The site on RNA polymerase subunit sigma-24 from Dyadobacter posed a mixed chemical problem: a binder had to cover a helical surface of leucines, isoleucines and aromatic rings while accommodating glutamates along one edge and arginines and lysine along another. The structures and binding effects described here, however plausible, were computed rather than measured.

Target sequence: MHAISNENTELVELLAQGDKHAFEKIYNRYHARLYRVALSKVRTEENAMEMVQDVFLDLWLRRGQAEIGDLERYLHSAIKYKVLDFFKKEFQRKRYIQLMQLSSQDESFDTEETLAFNELTRSIRHCINNLPEKTRRIFELSRIHHSSPDEISSMLDIPLRTVEYHITQGLKALRSSLKDYIPVLMLSFMSWF

Starting minibinder, 63 residues: SLPLQLAQFLAPYVARIKRGGLAGVSDEDIDNGKILARIFSGDPDVHLIVDDFLDAVREAKRQ

Predicted complex (target, then binder):
């Protein structure tokens, strides 16, 4: 509502001036919501709390330089990026350990995984590119540009339920495309016999 | 990004199937892959898609 939006605008302005009470108000208003978002994805309280703390530390440190239009959207985007960065780092570390175990048995296996990775990436992008135009546009905003369904609804001037429908359709298409990839892999293997 | 995350999780399994067919991926490999996807994907959609793929591999092995 306009009153809440005006209060957040005032809080952001005070925060930029170094007002600690404005910072405390923002923290008290949003920390629990951001915590629930992080916890739903990382499944450990310690990591979820650390991500929330990092979001607010970054907010404080960059208070004079950050261009914050919508405070709630800014904070939700920030927590999403912390979660993604966490999994990128953990995935690369765990994948490296897994590949080290496999490569200790067969070095040619790493080359085949690299080829499979590139092939999969192309196949997935091909699936996304072949989505109906409206579905593709909404899906890319959601999954490539990390816009929330509410943000997409506002940007494209379409109902929230329509945005959610198209995101679901894009996910269904990806799930189906990847399942259909299994028979193709079996045919490729069998061609050696 | 979503394509890169999916490719990172699935590439080891795709490579094994290409090399040794469905027998190249054991039920233990499938179970481990699901655990890895649950732990490492921060995105429920990535987790769901990887689960579906590995379930489809298991179903194909039964045929």
């Amino acid at each position: 509502m306009h009153a809440i939006s005006n209060e957040n605008t005032e809080l952001v302005e005070l925060l930029a001036q170094g007002d600690k009470h404005a910072f405390e108000k923002i923290y008290n208003r949003y920390h629990a919501r951001l915590y629930r978002v992080a916890l739903s994805k990382v499944r450990t309280e310690e990591n979820a709390m650390e991500m929330v703390q990092d979001v607010f530390l970054d907010l404080w440190l960059r208070r004079g330089q950050a261009e914050i239009g919508d405070l709630e959207r800014y904070l939700h985007s920030a927590i999403k990026y912390k979660v993604l960065d966490f999994f990128k780092k953990e995935f690369q570390r765990k994948r490296y350990i897994q590949l080290m175990q496999l490569s200790s048995q067969d070095e040619s296996f790493d080359t085949e995984e690299t080829l499979a990775f590139n092939e999969l990436t192309r196949s997935i992008r091909h699936c996304i590119n072949n989505l109906p135009e409206k579905t593709r546009r909404i899906f890319e905003l959601s999954r490539i540009h990390h816009s929330s369904p509410d943000e997409i609804s506002s940007m494209l001037d379409i109902p929230l339920r329509t945005v959610e429908y198209h995101i679901t359709q894009g996910l269904k298409a990806l799930r189906s495309s990847l399942k259909d990839y299994i028979p193709v892999l079996m045919l490729s293997f069998m061609s050696w016999f | 990004s979503l394509p890169l995350q999916l490719a990172q999780f699935l590439a080891p399994y795709v490579a094994r199937i290409k090399r040794g067919g469905l027998a190249g991926v054991s039920d233990e490999d499938i179970d481990n892959g699901k655990i890895l996807a649950r732990i490492f994907s921060g995105d429920p959609d990535v987790h769901l898609i990887v689960d579906d793929f590995l379930d489809a591999v298991r179903e194909a092995k039964r045929q």

The binder's first helix lay across target F117, L120 and I124, and its third ran along target R175, L178 and I182.

## Mutant 1: K18Y and D52Y

The replacements K18Y and D52Y ranked far lower than the start. Binder K18, in helix 1, had formed a salt bridge with target E119, and binder D52, in helix 3, another with target R175. Neutral tyrosine could reproduce neither, but the mutant could not be placed reliably, and either change may have been responsible.

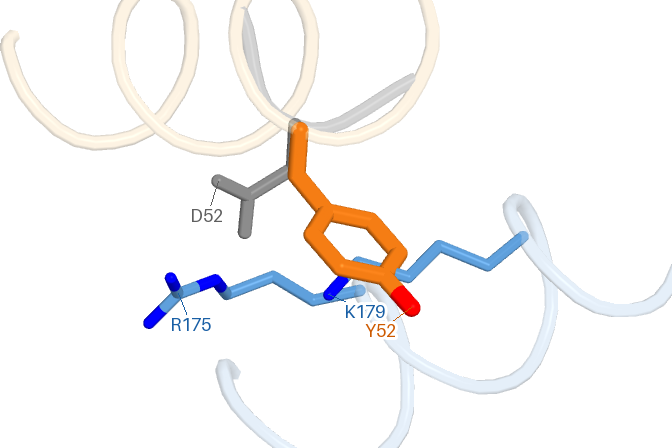
D52Y beside target R175 and K179, with the old side chain gray, the new one orange and target residues blue. Each close-up shows one of several predicted models, with close polar atoms joined by dashes; the description keeps to bonds found in a majority of the models.

## Mutant 2: Q8F and A15R

Combining Q8F with A15R was predicted to weaken binding. In helix 1, the glutamine had rested on target F117 and the alanine against target E112 and E113. Although the new side chains looked chemically complementary, no trustworthy binding mode emerged, perhaps because of their bulk.

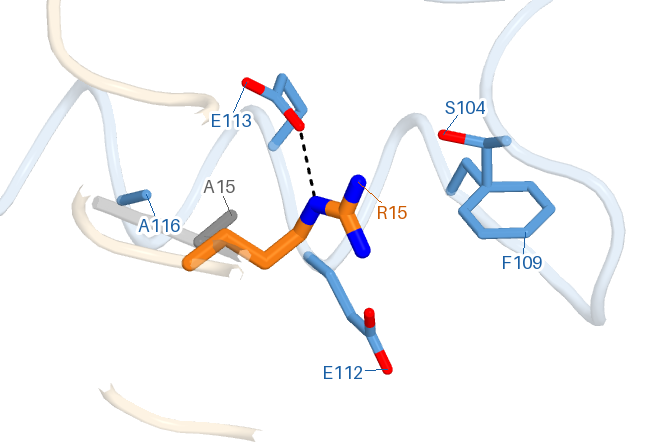
A15R near target F109, E112, E113 and A116.

## Mutant 3: I39L and V57I

I39L with V57I was superior by the score and became the best design so far. In helix 2, the isoleucine had only grazed target F87, whereas leucine settled against target L84 and K88. Position 57, in helix 3, still met target I182, now with an extra carbon. The binder shifted and gained contacts with target L174, R95 and Q92, suggesting a better overall fit.

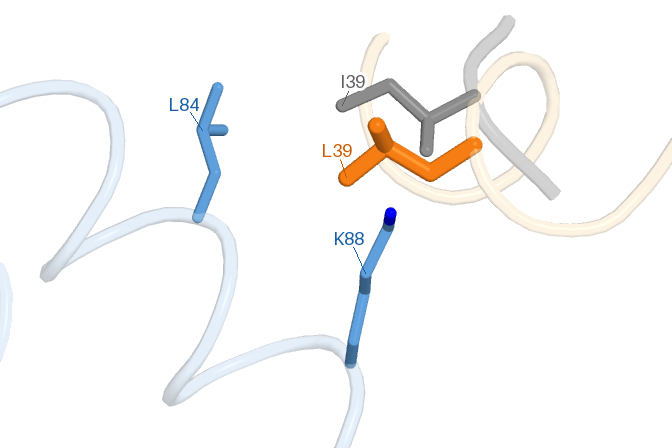
I39L alongside target L84 and K88.

## Mutant 4: D52N and A60S

D52N and A60S were computed to be strongly unfavorable. Asparagine kept the aspartate's shape but lacked the charge that paired with target R175, while serine put a hydroxyl where alanine had brushed target I182 and M186. The lost salt bridge was a plausible cause, though the new arrangement was too uncertain to interpret.

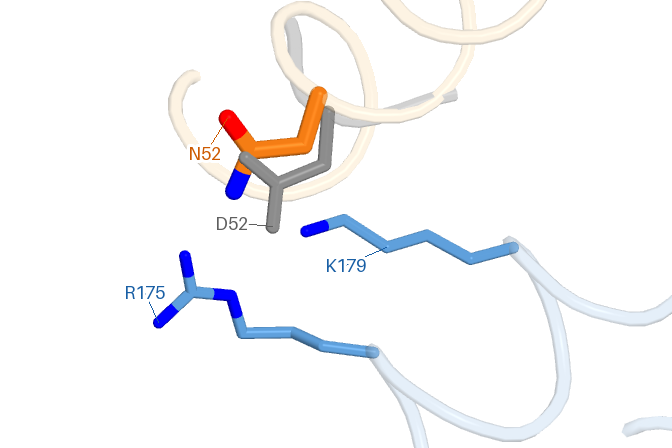
D52N next to target R175 and K179.

## Mutant 5: Q8F and P12R

Pairing Q8F with P12R was expected to reduce affinity greatly. Binder Q8 had touched target F91, R95 and F117, and binder P12 had lain against target E113. The mutant found no convincing orientation, so placing arginine near a glutamate was no guarantee of a useful ion pair.

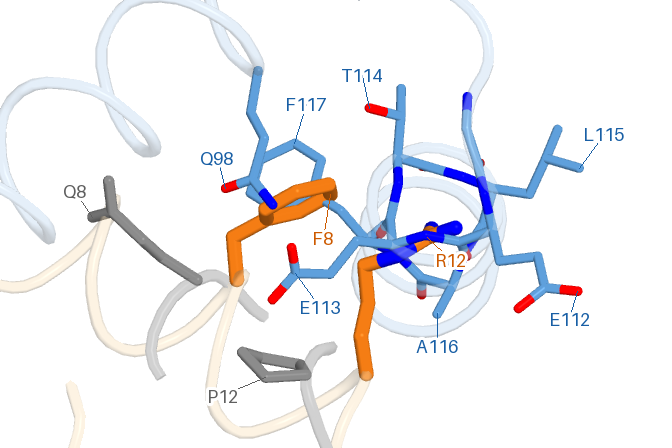
Q8F and P12R near target E112, E113 and F117.

## Mutant 6: P3L and L39I

The P3L and L39I mutant was inferior by the score. Early in helix 1, leucine extended the proline's contact with target I124 to T121 and R125. Restoring isoleucine at 39, however, gave up target L84 and K88, and contacts elsewhere with target Q92 and Y181 disappeared. These losses may have outweighed the gain.

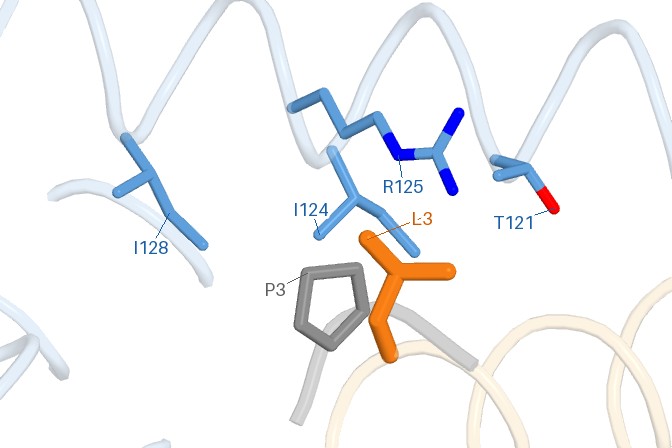
P3L among target T121, I124, R125 and I128.

## Mutant 7: L2P and L36R

L2P with L36R left predicted binding about the same and was not kept. Proline preserved the leucine's contact with target R143, while arginine at 36, in helix 2, left target F91 and merely skimmed L99. The binder shifted, and a new salt bridge from its R19 to target D110 may have helped offset lost packing.

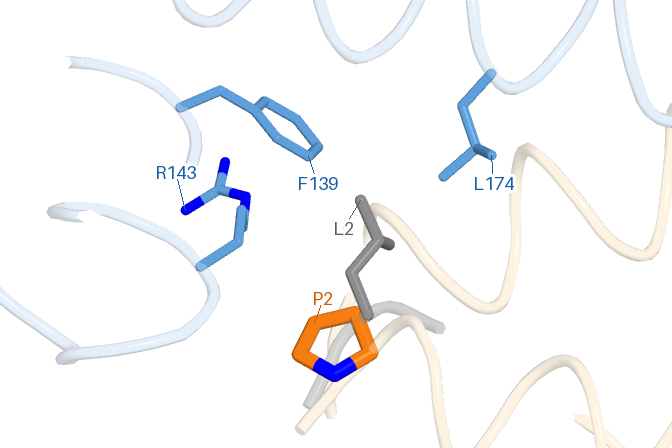
L2P beside target F139, R143 and L174.

## Mutant 8: F40M and D45M

Two methionines, F40M and D45M, ranked lower. The helix 2 phenylalanine had covered target K88, F91 and Q92, whereas methionine reached Q92 and Y96. In helix 3, position 45 gained target F139 but lost its salt bridge to target R143. Flexible nonpolar chains apparently did not make up for the ring, the charge or both.

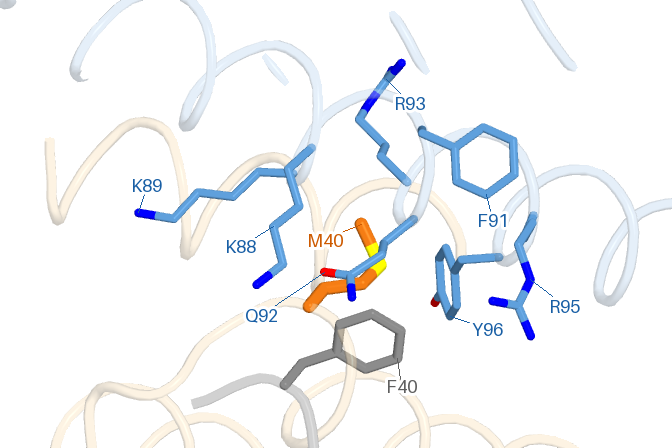
F40M among target K88, F91, Q92 and Y96.

## Mutant 9: E28V and F53L

E28V together with F53L was predicted to weaken binding sharply. Valine removed a salt bridge from helix 2 to target K41 and found no lasting partner. In helix 3, leucine retained target L178 and I182 but lost Y181, probably filling this hydrophobic patch less completely than the ring had.

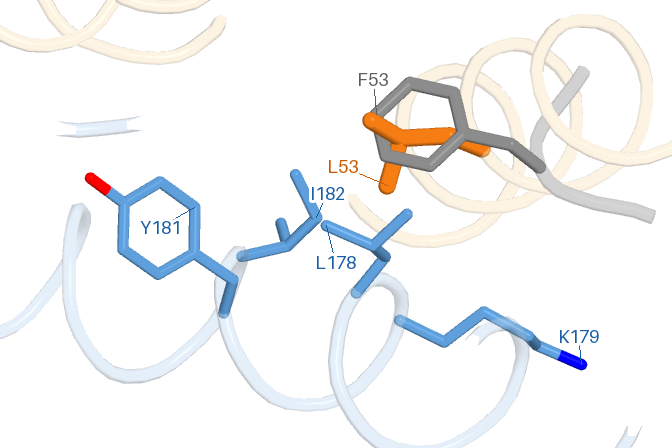
F53L against target L178, Y181 and I182.

## Mutant 10: Q5E and R19Y

Q5E and R19Y were expected to enhance affinity, and both were carried forward. Position 5 made no persistent contact in either form. Late in helix 1, tyrosine exchanged the arginine's salt bridge with target E112 for simple packing, and binder K18 slipped off target L185. These contacts did not explain the improvement.

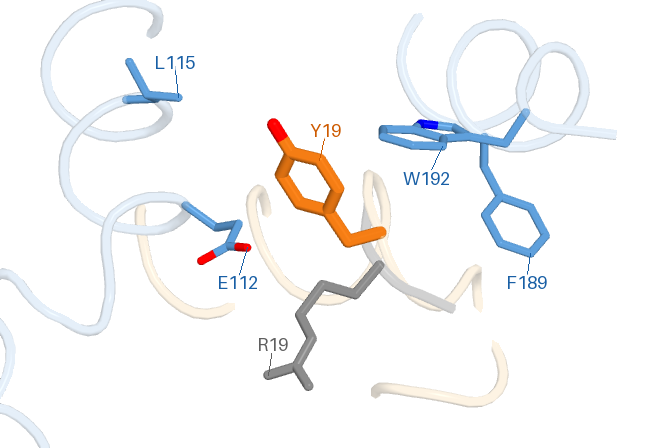
R19Y near target E112, L115, F189 and W192.

## Mutant 11: K18E and L36N

With K18E and L36N, the ranking hardly changed, and neither was retained. Glutamate turned the salt bridge with target E119 into a meeting of like charges, yet picked up target L185. Position 36 traded a faint contact with target F91 for one with I97. A shift of the binder may have absorbed the repulsion.

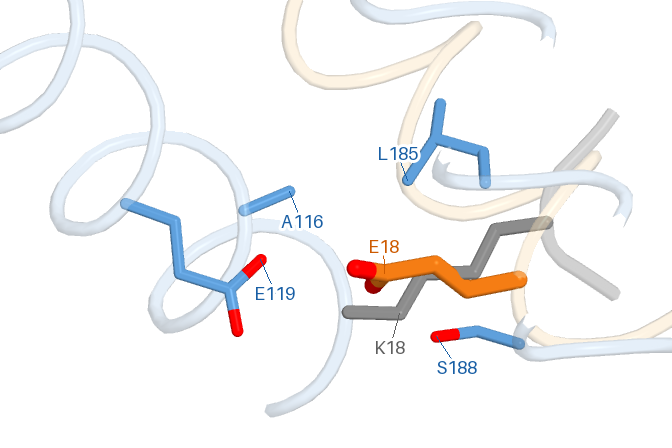
K18E beside target E119 and L185.

## Mutant 12: Y19R and L36D

Y19R plus L36D ranked higher and became the best design so far. The restored arginine lay against target E112, as tyrosine had, and binder K18 regained target L185. Aspartate at 36 gave up the leucine's marginal contact with target F91. Exposing a charge instead of a greasy side chain may have helped, but neither replacement was tested alone.

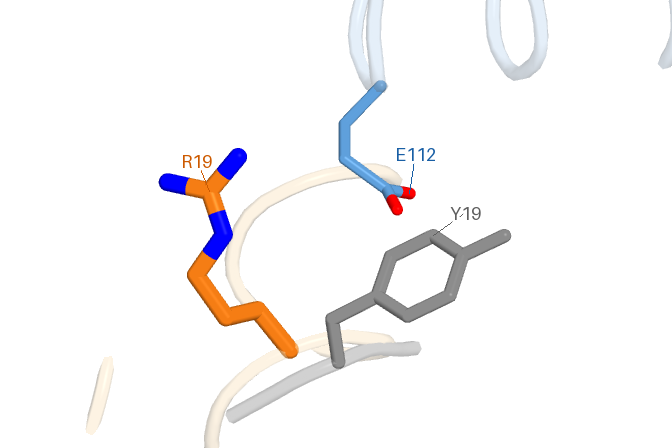
Y19R next to target E112.

## Mutant 13: D52A and F53L

D52A with F53L was far inferior by the score. Alanine still touched target R175 and K179 but could not form the salt bridge, and leucine held target I182 while losing L178. Binder L48 also left target R175. A new salt bridge from binder D43 to target R143 apparently could not compensate for this thinning of helix 3's contacts.

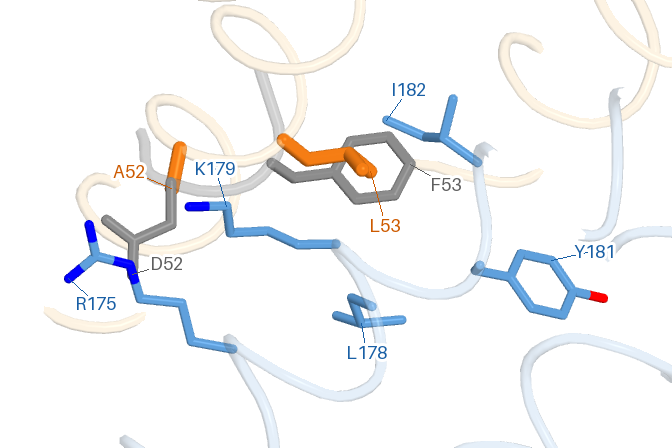
F53L and D52A facing target R175, L178, K179 and I182.

## Mutant 14: Q8D and V14F

The combination of Q8D and V14F was computed to be highly unfavorable. Aspartate kept target F117, adding F91 and a salt bridge to R95. The helix 1 valine had nestled among target A116, L120, Y181 and L185, and phenylalanine lost A116. The ring may have been too large for this hollow, although a cost from the aspartate could not be excluded.

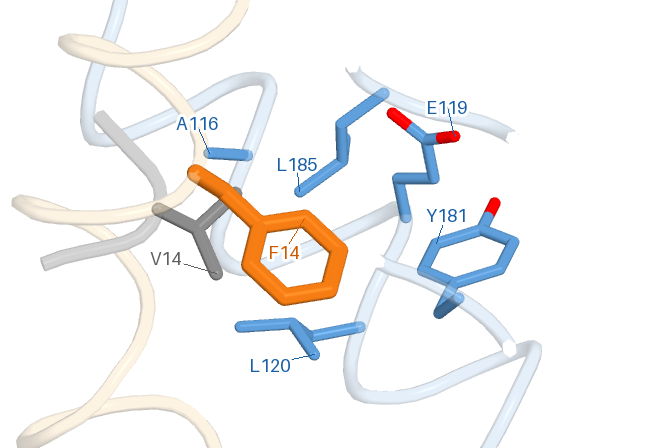
V14F among target A116, L120, Y181 and L185.

## Mutant 15: P3L and A15I

P3L and A15I ranked much lower. Position 3 kept target I124 but exchanged I144 for I128, and position 15 added target A116 to E112 and E113. Binder L2 lost its backbone hydrogen bond to target R143, and binder L6 and P12 lost contacts too, suggesting that the larger side chains had unseated parts of helix 1.

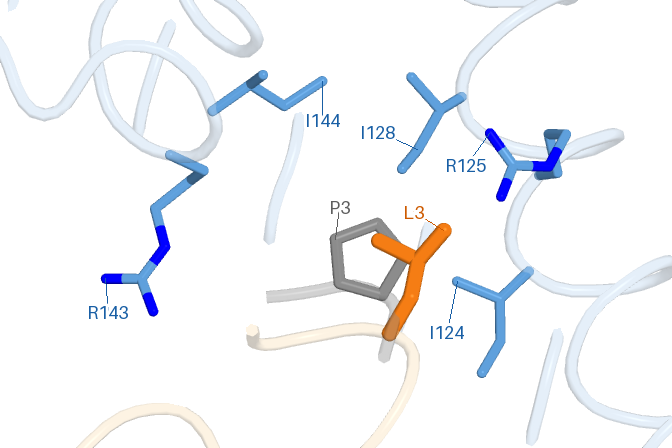
P3L near target I124, I128, R143 and I144.

## Mutant 16: A15H and R19H

Introducing A15H and R19H was expected to reduce affinity. Histidine at 15 met the same target residues as alanine, E112 and E113, while histidine at 19 only skimmed target E112 and F189. Shorter and mostly neutral, it probably suited this acidic edge less well than arginine.

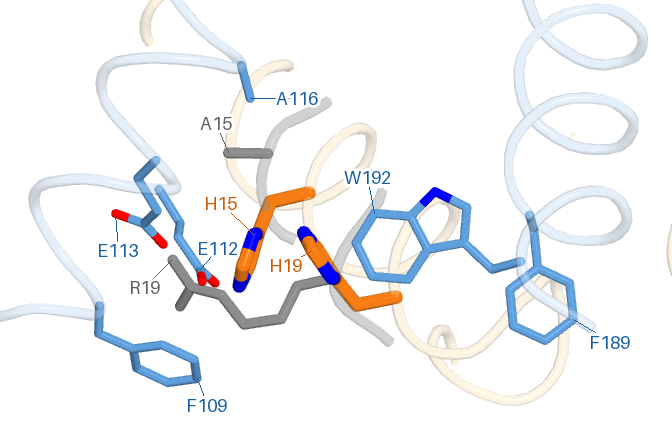
A15H and R19H near target E112, E113 and F189.

## Mutant 17: S1N and I49Y

S1N with I49Y was predicted to weaken binding. Where serine had made only glancing contacts, residue 1 now rested on target I144 and formed a backbone hydrogen bond to H146. In helix 3, tyrosine kept target L174 and R175, added L171 and L178, and hydrogen-bonded to the target's L171 backbone. These richer contacts left the decline unexplained.

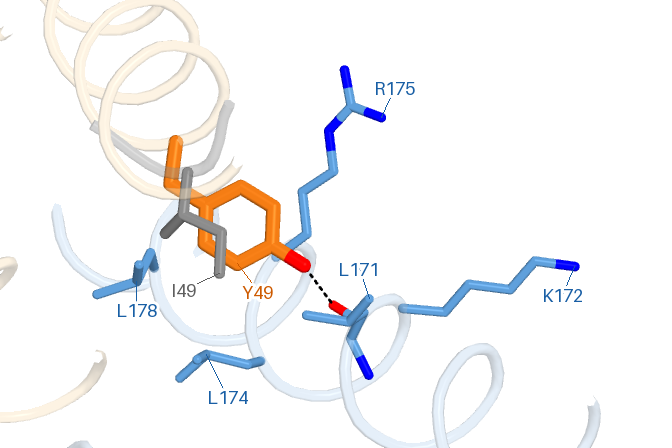
I49Y among target L171, L174, R175 and L178.

## Mutant 18: Q8E and L39E

Q8E and L39E were computed to be roughly neutral and were not adopted. Glutamate at 8 loosened the contact with target F117 and grazed R95. Binder L39 no longer had a consistent partner in the best design so far, and glutamate found none either, which may explain why a charge was tolerated.

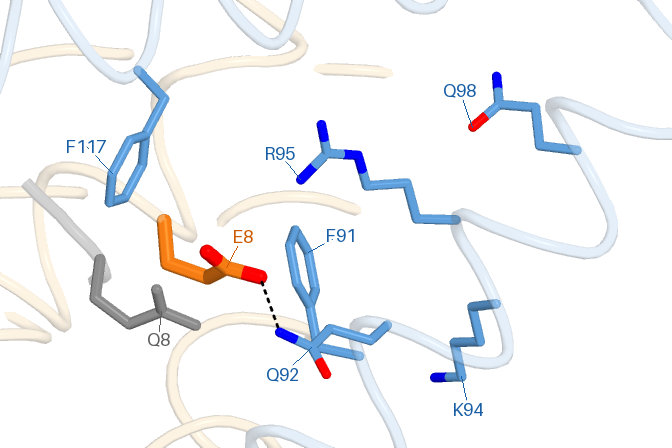
Q8E near target F91, R95 and F117.

## The resulting design

Mutant 12 was the overall best and ranked far higher than the start, differing from it by Q5E, L36D, I39L and V57I. Its interface was predicted with confidence.

Final sequence: SLPLELAQFLAPYVARIKRGGLAGVSDEDIDNGKIDARLFSGDPDVHLIVDDFLDAIREAKRQ

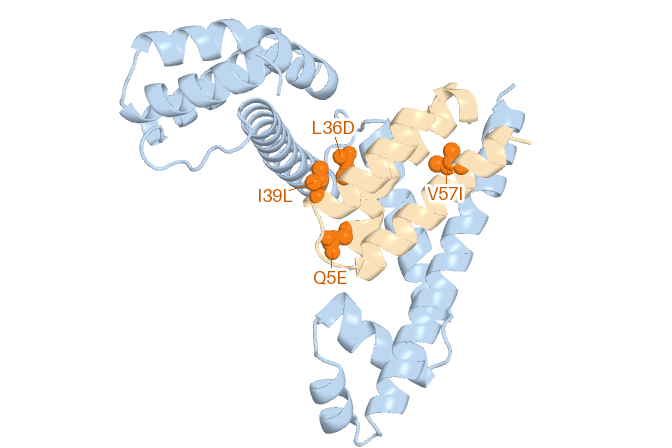
The whole final complex, with the target pale blue, the binder pale orange and side chains that differ from the start as orange spheres.

## What the target wanted

The predictions favored compact side chains along helix 1: binder P3 against target I124 and I144, binder A7 and A11 on target F117, binder V14 in the hollow around target L120, and binder A15 beside the glutamates. Every mutant that enlarged position 3, 12, 14 or 15 ranked lower.

On helix 3, they favored an aromatic F53 flanked by aliphatic I49 and I57, covering target L174, L178 and I182, with binder aspartates 45 and 52 paired to target R143 and R175. Every mutant lacking D52 or F53 ranked far lower. By contrast, the salt bridge from binder K18 appeared dispensable, and peripheral positions 5 and 36 accepted acidic residues.

Because replacements came in pairs, these preferences remained inferences. Together, the predictions argued against crowding helix 1, neutralizing the helix 3 aspartates, shrinking F53, or assuming that more contacts meant a better design.